Designing a minibinder against the ribonuclease VapC

The target is VapC from Verrucomicrobiae, a member of a ribonuclease family known from toxin-antitoxin systems, and the sequence used here may be a single domain of the protein. The site is mostly helical surface, with some loop residues and one from a strand.

Target sequence: MPATGNVLLDTTIVIAHFRNDPALDSKLAQAATLYLPWAVLGELYYGAYKSDHRAKTLRQVRIFLNAVVLLTPSEITAELYGQIKSTLAVAGTPIPENDIWIAALAREHRLPLATRDDHFTIVTGLTVLKW

Starting binder, 88 residues: GPSEEAKEKVKKVIAPILLEFAKTGDVDTEELKRLIKELAKEVKKYGFSPEELFELLVEAHKELAELVPSISKVPPAIFLVVVSRVFN

Predicted starting complex, target first:
């Protein structure tokens, strides 16, 4: 059975799934393993706690988390974060802090990053899948 | 919550879904769409929540993988897709 391989997800993909975007069904199902950065999980919980539908959104997060592998930072993640942030600062092209952490995990684990966010296109050494 | 009898009936509809995906690797076959519609009817009939259906998919997958080893290759992401389609 063909699989797309292992894929790291950002917040935009998870939110689109929560909103029942049918474009994602095939892509999610064809991935061998879905990885979720801890920073993305933090953003999902923030979205849940600020939502008018808190209980429903928390349920969606819990279900989703059971189907993915959560990635937490290591010392290697921290060094890559510093390298990426320094490079972006020198180029004058900063991106949001959580996006730097997400990019660091993607590079550390050599995972393609599935996203709808254009911020990642300027990070070198990153394979970006525009889902 | 749904009875053990209801869970067993719904698992019988889940098993062909997992087998179809294991065979084709495709969430958009006409057979899979038909099977998901059938699952949606049973889920509604017995009153399963999205979380309860997800747990049942996990359970059914484990049981079926013991009988049909190729099922072990079906990724957990398929459960997300099935739950989404049943409840939306």
């Amino acid at each position: 059975m063909p699989a797309t391989g292992n894929v790291l997800l950002d917040t935009t993909i998870v939110i689109a799934h929560f909103r029942n975007d049918p474009a994602l069904d095939s892509k999610l199902a064809q991935a061998a393993t879905l990885y979720l950065p801890w920073a993305v999980l933090g953003e999902l919980y923030y979205g849940a706690y600020k939502s008018d539908h808190r209980a429903k959104t928390l349920r969606q997060v819990r279900i989703f988390l059971n189907a993915v592998v959560l990635l937490t930072p290591s010392e290697i993640t921290a060094e890559l974060y510093g390298q990426i942030k320094s490079t972006l600062a020198v180029a004058g092209t900063p991106i949001p802090e959580n996006d730097i952490w997400i990019a660091a995990l993607a590079r550390e684990h050599r995972l393609p990053l599935a996203t709808r966010d254009d911020h990642f296109t300027i990070v070198t050494g990153l394979t970006v899948l525009k889902w | 919550g749904p009875s053990e009898e209801a869970k067993e009936k719904v698992k019988k509809v889940i098993a062909p879904i997992l087998l179809e995906f294991a065979k084709t690797g495709d969430v958009d076959t006409e057979e899979l769409k038909r099977l998901i519609k059938e699952l949606a009817k049973e889920v509604k009939k017995y009153g399963f929540s999205p979380e309860e259906l997800f747990e049942l998919l996990v359970e059914a997958h484990k049981e079926l993988a013991e009988l049909v080893p190729s099922i072990s290759k079906v990724p957990p992401a398929i459960f997300l897709v099935v739950v989404s389609r049943v409840f939306n």

Nothing here has been measured: every structure and every outcome is a computed prediction.

The site offers hydrophobic side chains at the target's L28, L34, I63, F64 and A67, and polar or charged ones at H17, N20, D25 and R59. The binder faces it mainly with helices 3 and 5. Each mutant is made from the current lead, the best design so far, and is compared with it.

What happens when the starting binder receives F21I/F54S/N88Y? The predicted effect is strongly negative, and the model can no longer place the binder reliably. In the starting design, F21 in helix 1 rests on the target's A29, F54 in helix 3 covers I63, N66 and A67, and N88 at the chain's end hydrogen bonds to N20. Trading an aromatic ring for a small polar serine could be costly, but three simultaneous replacements cannot be told apart.

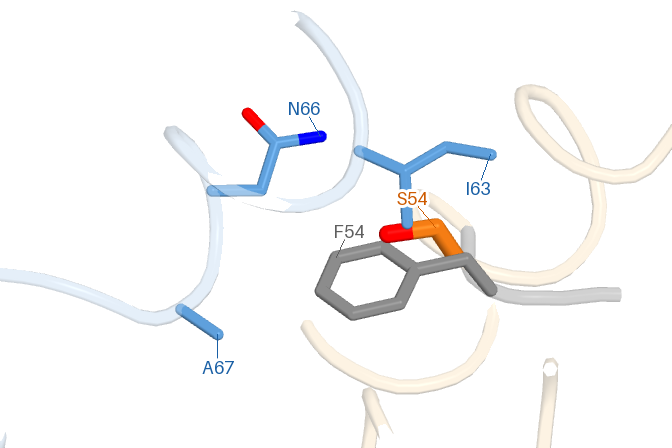
F54S beside the target's I63, N66 and A67, with the old side chain in gray, the new one in orange and target residues in blue. These views use one predicted model apiece and draw its polar contacts as dashes; the discussion ignores those that don't recur across predictions.

How does the starting binder respond to E51D/S84R/N88T? Predicted affinity rises, and this mutant becomes the current lead. In helix 3, D51 keeps the contact that glutamate made with the target's I63 and adds a salt bridge to R59. In helix 5, S84 only hydrogen bonded to N20, whereas the longer, positively charged R84 lies against H17 and N20 and pairs with D25. T88 touches and hydrogen bonds to N20, as asparagine did. The new charge pairs are plausible contributors, though this mutant alone cannot divide the credit.

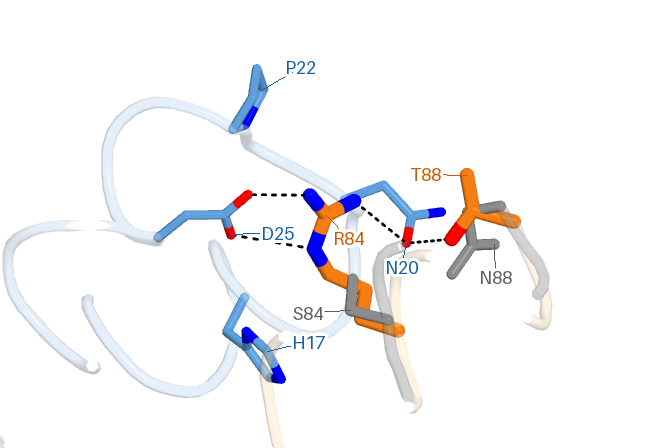
S84R/N88T with the target's H17, N20, P22 and D25.

What does L80->I do in helix 5? The mutant is expected to be a weaker binder. Isoleucine touches the same target residues as leucine, I63, F64 and A67, and the binder's R85 even gains packing against D25, so the contacts do not explain the decline. Perhaps branching close to the backbone fits this patch, or the helix, less well.

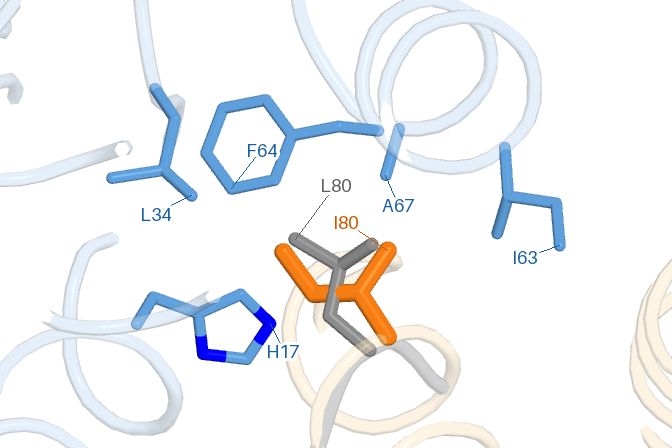
L80I among the target's H17, L34, I63, F64 and A67.

How does A22M/F54Y/L80K fare? The modelled interface deteriorates severely, leaving no dependable binding arrangement. A22, in helix 1, only grazed the target's M1, but F54 and L80 both sat on the patch around I63 and A67. Adding a hydroxyl and a charge to that largely greasy surface may be unfavorable, although no single replacement can be blamed here.

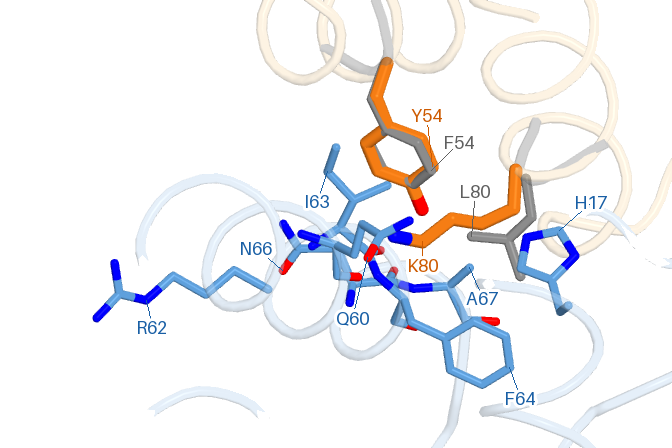
L80K/F54Y laid onto the earlier design's pose, near target residues including I63, F64, N66 and A67.

What follows from H61->K in helix 3? This is a better predicted binder, and it takes over as the current lead. Neither histidine nor lysine holds a lasting contact with the target, so the interface offers no explanation. Lysine generally favors helices more than histidine does, and the benefit might arise within the binder itself.

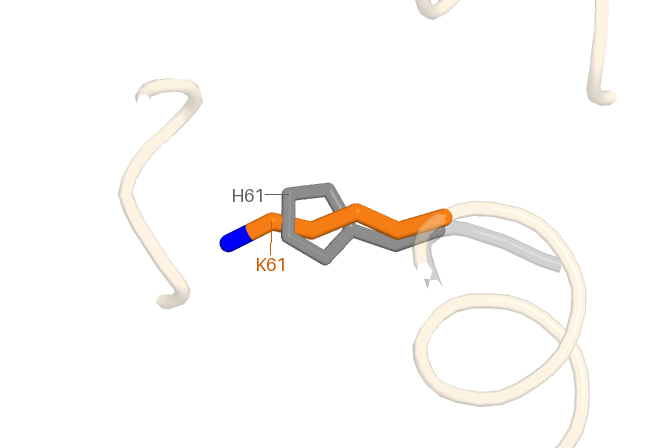
H61K, with no target residue close enough to be drawn.

What is the result of D51E/F54Y/A77F? Predicted affinity falls sharply, and no trustworthy complex emerges. In the current lead, D51 pairs with the target's R59, F54 lies over I63, N66 and A67, and the small A77 in helix 5 meets L34. A phenyl ring may be too bulky for the alanine's space. F54->Y has now appeared in two much poorer mutants, but both times in company, so its own effect is unknown.

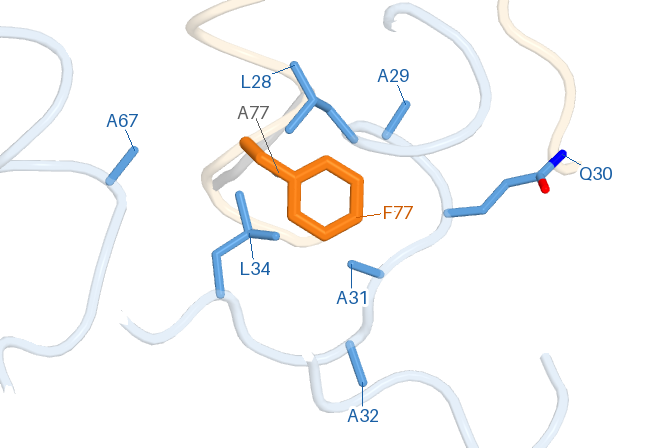
A77F laid onto the earlier design's pose, near target residues including L28, A29, L34 and A67.

What if R84->S restores the original residue at that position? The mutant is expected to be a far weaker binder. Serine hydrogen bonds to the target's N20 but gives up arginine's packing on H17 and N20 and its salt bridge to D25. This isolates one of the three replacements carried forward together, and suggests that arginine's reach and charge matter greatly.

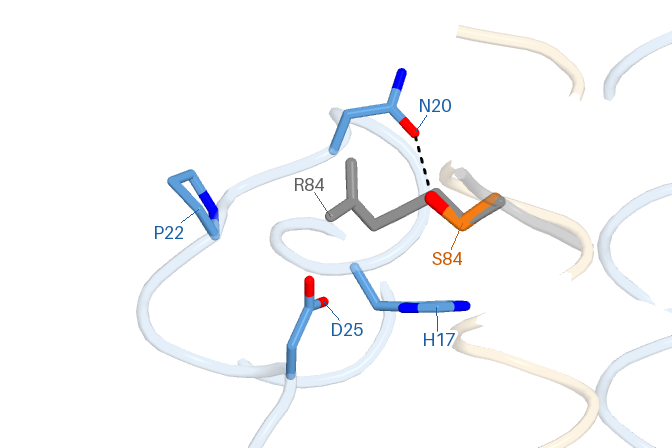
R84S with the target's H17, N20, P22 and D25.

How does A77->T affect the design? The predicted effect is negative. Threonine keeps the contact with the target's L34 and adds hydrogen bonding to the backbone of L28 and A29. Extra bonds need not bring a net gain: the hydroxyl must shed water, and a branched side chain may crowd the spot or suit the helix less than alanine does.

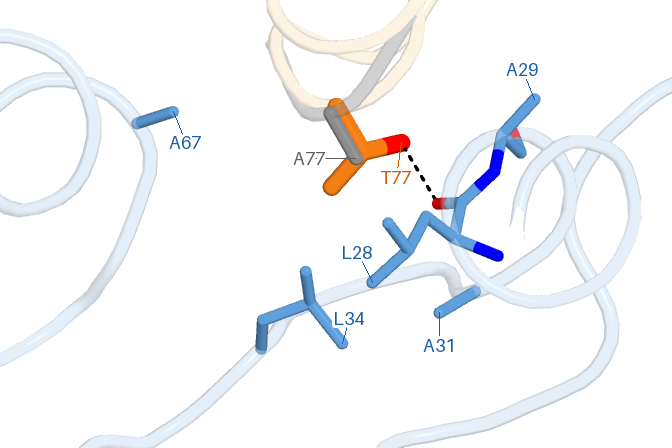
A77T beside the target's L28, A29, A31, L34 and A67.

What does L80->K do on its own? It yields a much poorer predicted binder, with no well-defined position on the target. Leucine sat against the target's I63, F64 and A67, where a lysine's charge would probably be buried without a partner. This replacement alone could account for the result of A22M/F54Y/L80K, which therefore says little about the other two.

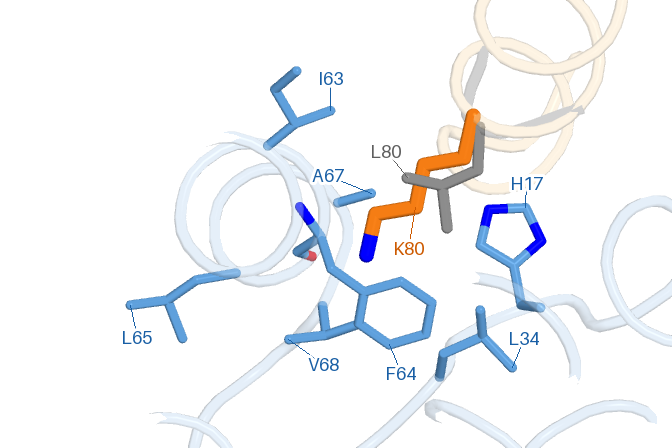
L80K laid onto the earlier design's pose, near target residues including L34, I63, F64 and A67.

What comes of I78->F in helix 5? The modelled interface improves, making this mutant the current lead. Isoleucine scarcely reached the target's A29, while the larger ring settles against it, and the binder's K73 in helix 4 also gains contact with M1. The likely reading is that there was spare room here for more nonpolar surface.

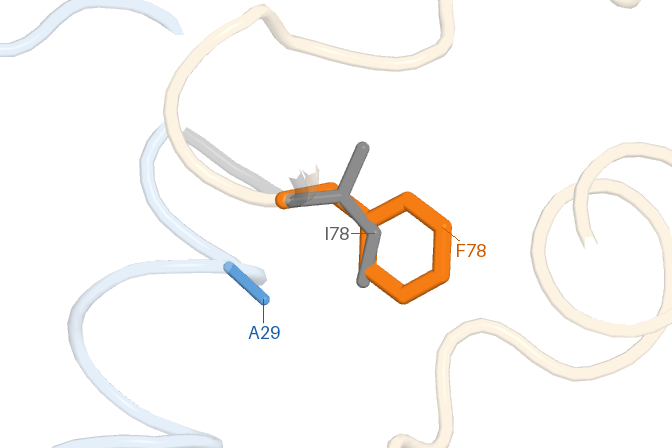
I78F beside the target's A29.

How does the current lead take R85->Y? The predicted effect is large and negative. R85, in helix 5, formed a salt bridge with the target's D25, and the uncharged tyrosine finds no stable contact at all. The binder also loses K73's contact with M1 and T88's hydrogen bond to N20. D25 seems to be best served by both arginines together.

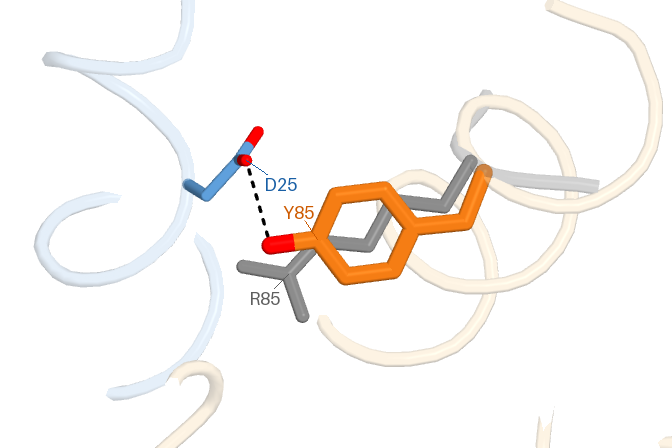
R85Y beside the target's D25.

What about D51->E alone? Predicted affinity is essentially unchanged, and the current lead keeps its aspartate. Glutamate makes the same salt bridge to the target's R59 and the same contact with I63, so either acid appears to serve. K73 slips off M1 with no evident penalty, which suggests that this contact matters little.

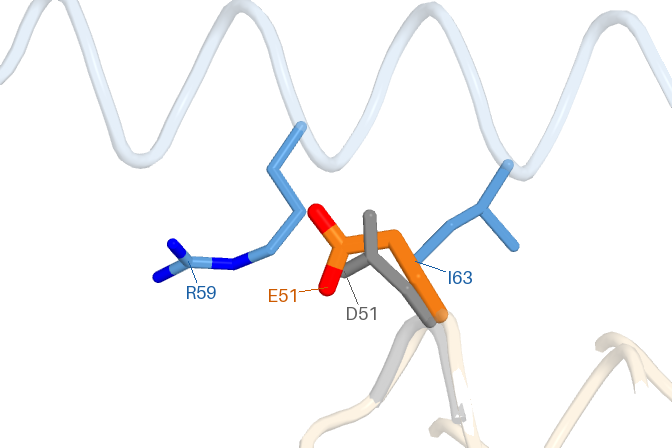
D51E with the target's R59 and I63.

What happens with A77M/L80K/R84H? The mutant is expected to be a much weaker binder, and its placement on the target is uncertain. It enlarges the residue facing the target's L34, puts a charge on the hydrophobic patch, and removes the arginine that paired with D25 and hydrogen bonded to the N20 backbone. L80->K was already very damaging alone, so methionine and histidine cannot be judged separately.

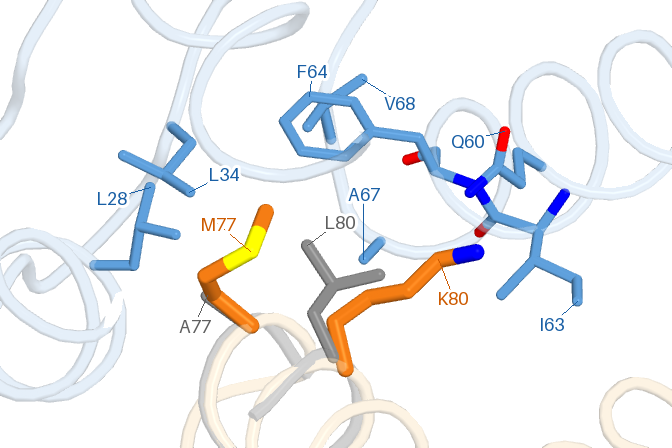
L80K/A77M laid onto the earlier design's pose, near target residues including L28, L34, I63, F64 and A67.

What does T88->N do at the end of the chain? The modelled interface is about as good as before, and threonine stays. Both small polar side chains touch the target's N20 and hydrogen bond to it. With the reversions at 51 and 88 each near neutral, S84->R looks like the main source of the gain from E51D/S84R/N88T.

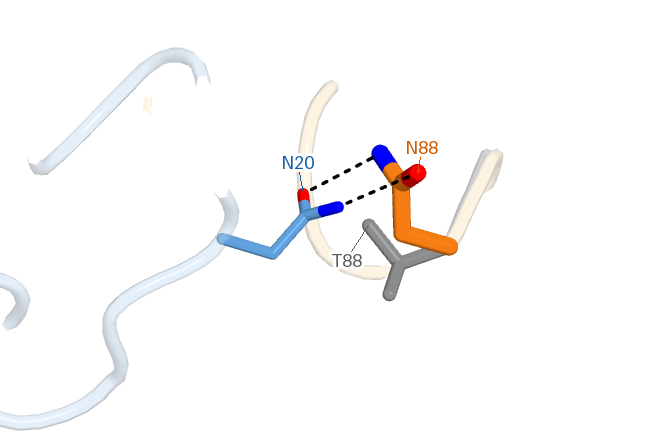
T88N beside the target's N20.

How does R84->A turn out? Predicted affinity falls steeply. Alanine only brushes the target's H17 and N20, and can supply neither the hydrogen bond to the N20 backbone nor the salt bridge to D25. Like serine, it appears to lack the length and charge this position needs.

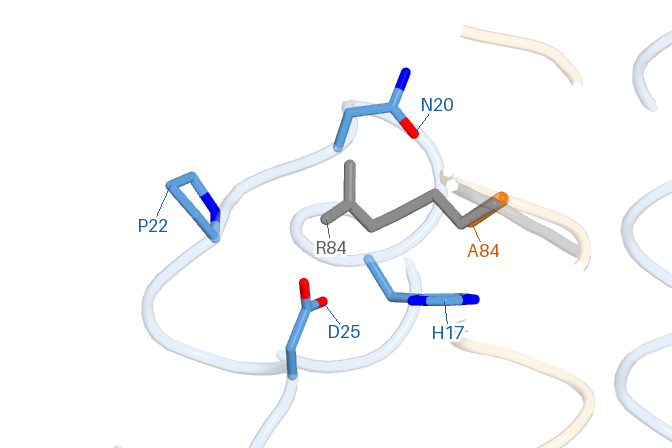
R84A with the target's H17, N20, P22 and D25.

What is the effect of K73I/V81Y/R85K? The modelled interface deteriorates badly, and no reliable docking arrangement remains. In the current lead, K73 touches the target's M1, while V81 in helix 5 rests against D25 and R85 pairs with it. Tyrosine might crowd this area, and lysine might not reproduce arginine's bonding geometry, but these effects are not separated.

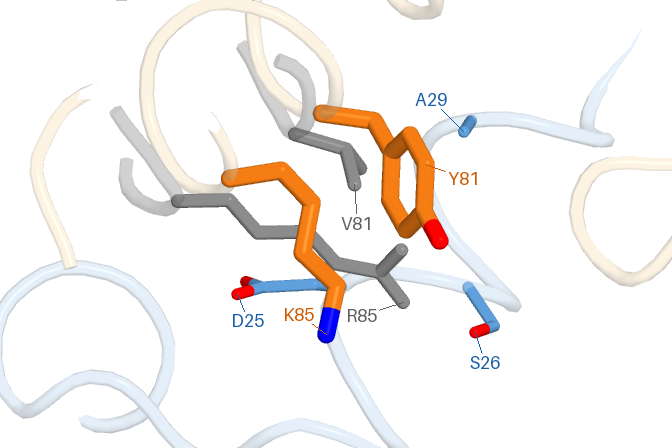
V81Y/R85K laid onto the earlier design's pose, with the target's D25, S26 and A29.

The best design overall carries E51D/H61K/I78F/S84R/N88T. It is a far better predicted binder than the starting design, and its interface is modelled with confidence.

Final binder: GPSEEAKEKVKKVIAPILLEFAKTGDVDTEELKRLIKELAKEVKKYGFSPDELFELLVEAKKELAELVPSISKVPPAFFLVVVRRVFT

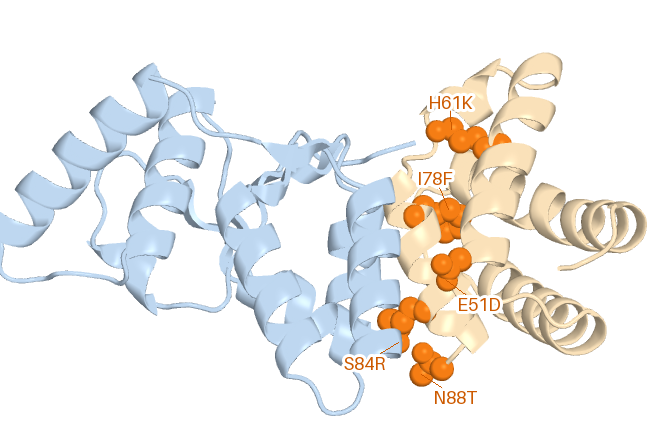
The whole final complex, with the target in pale blue, the binder in pale orange and side chains that differ from the start as orange spheres.

For this target, the predictions favor a helix 5 that combines charge pairing with well-fitted hydrophobic packing. Binder positions 84 and 85 do best with arginines facing the target's D25, with R84 also reaching H17 and N20. Position 80 prefers leucine on the I63, F64 and A67 patch, position 77 a small alanine against L34, and position 78 a phenylalanine on A29. Either acid serves at 51 opposite R59, and either threonine or asparagine at 88 beside N20. Lysine is favored over histidine at 61, for reasons the contacts do not reveal. F21, F54 and V81 also pack against the target and are sensible to keep, though none was replaced alone. The predictions argue against a charge at 80, isoleucine at 80 or threonine at 77, a short side chain at 84, and giving up the salt bridge at 85.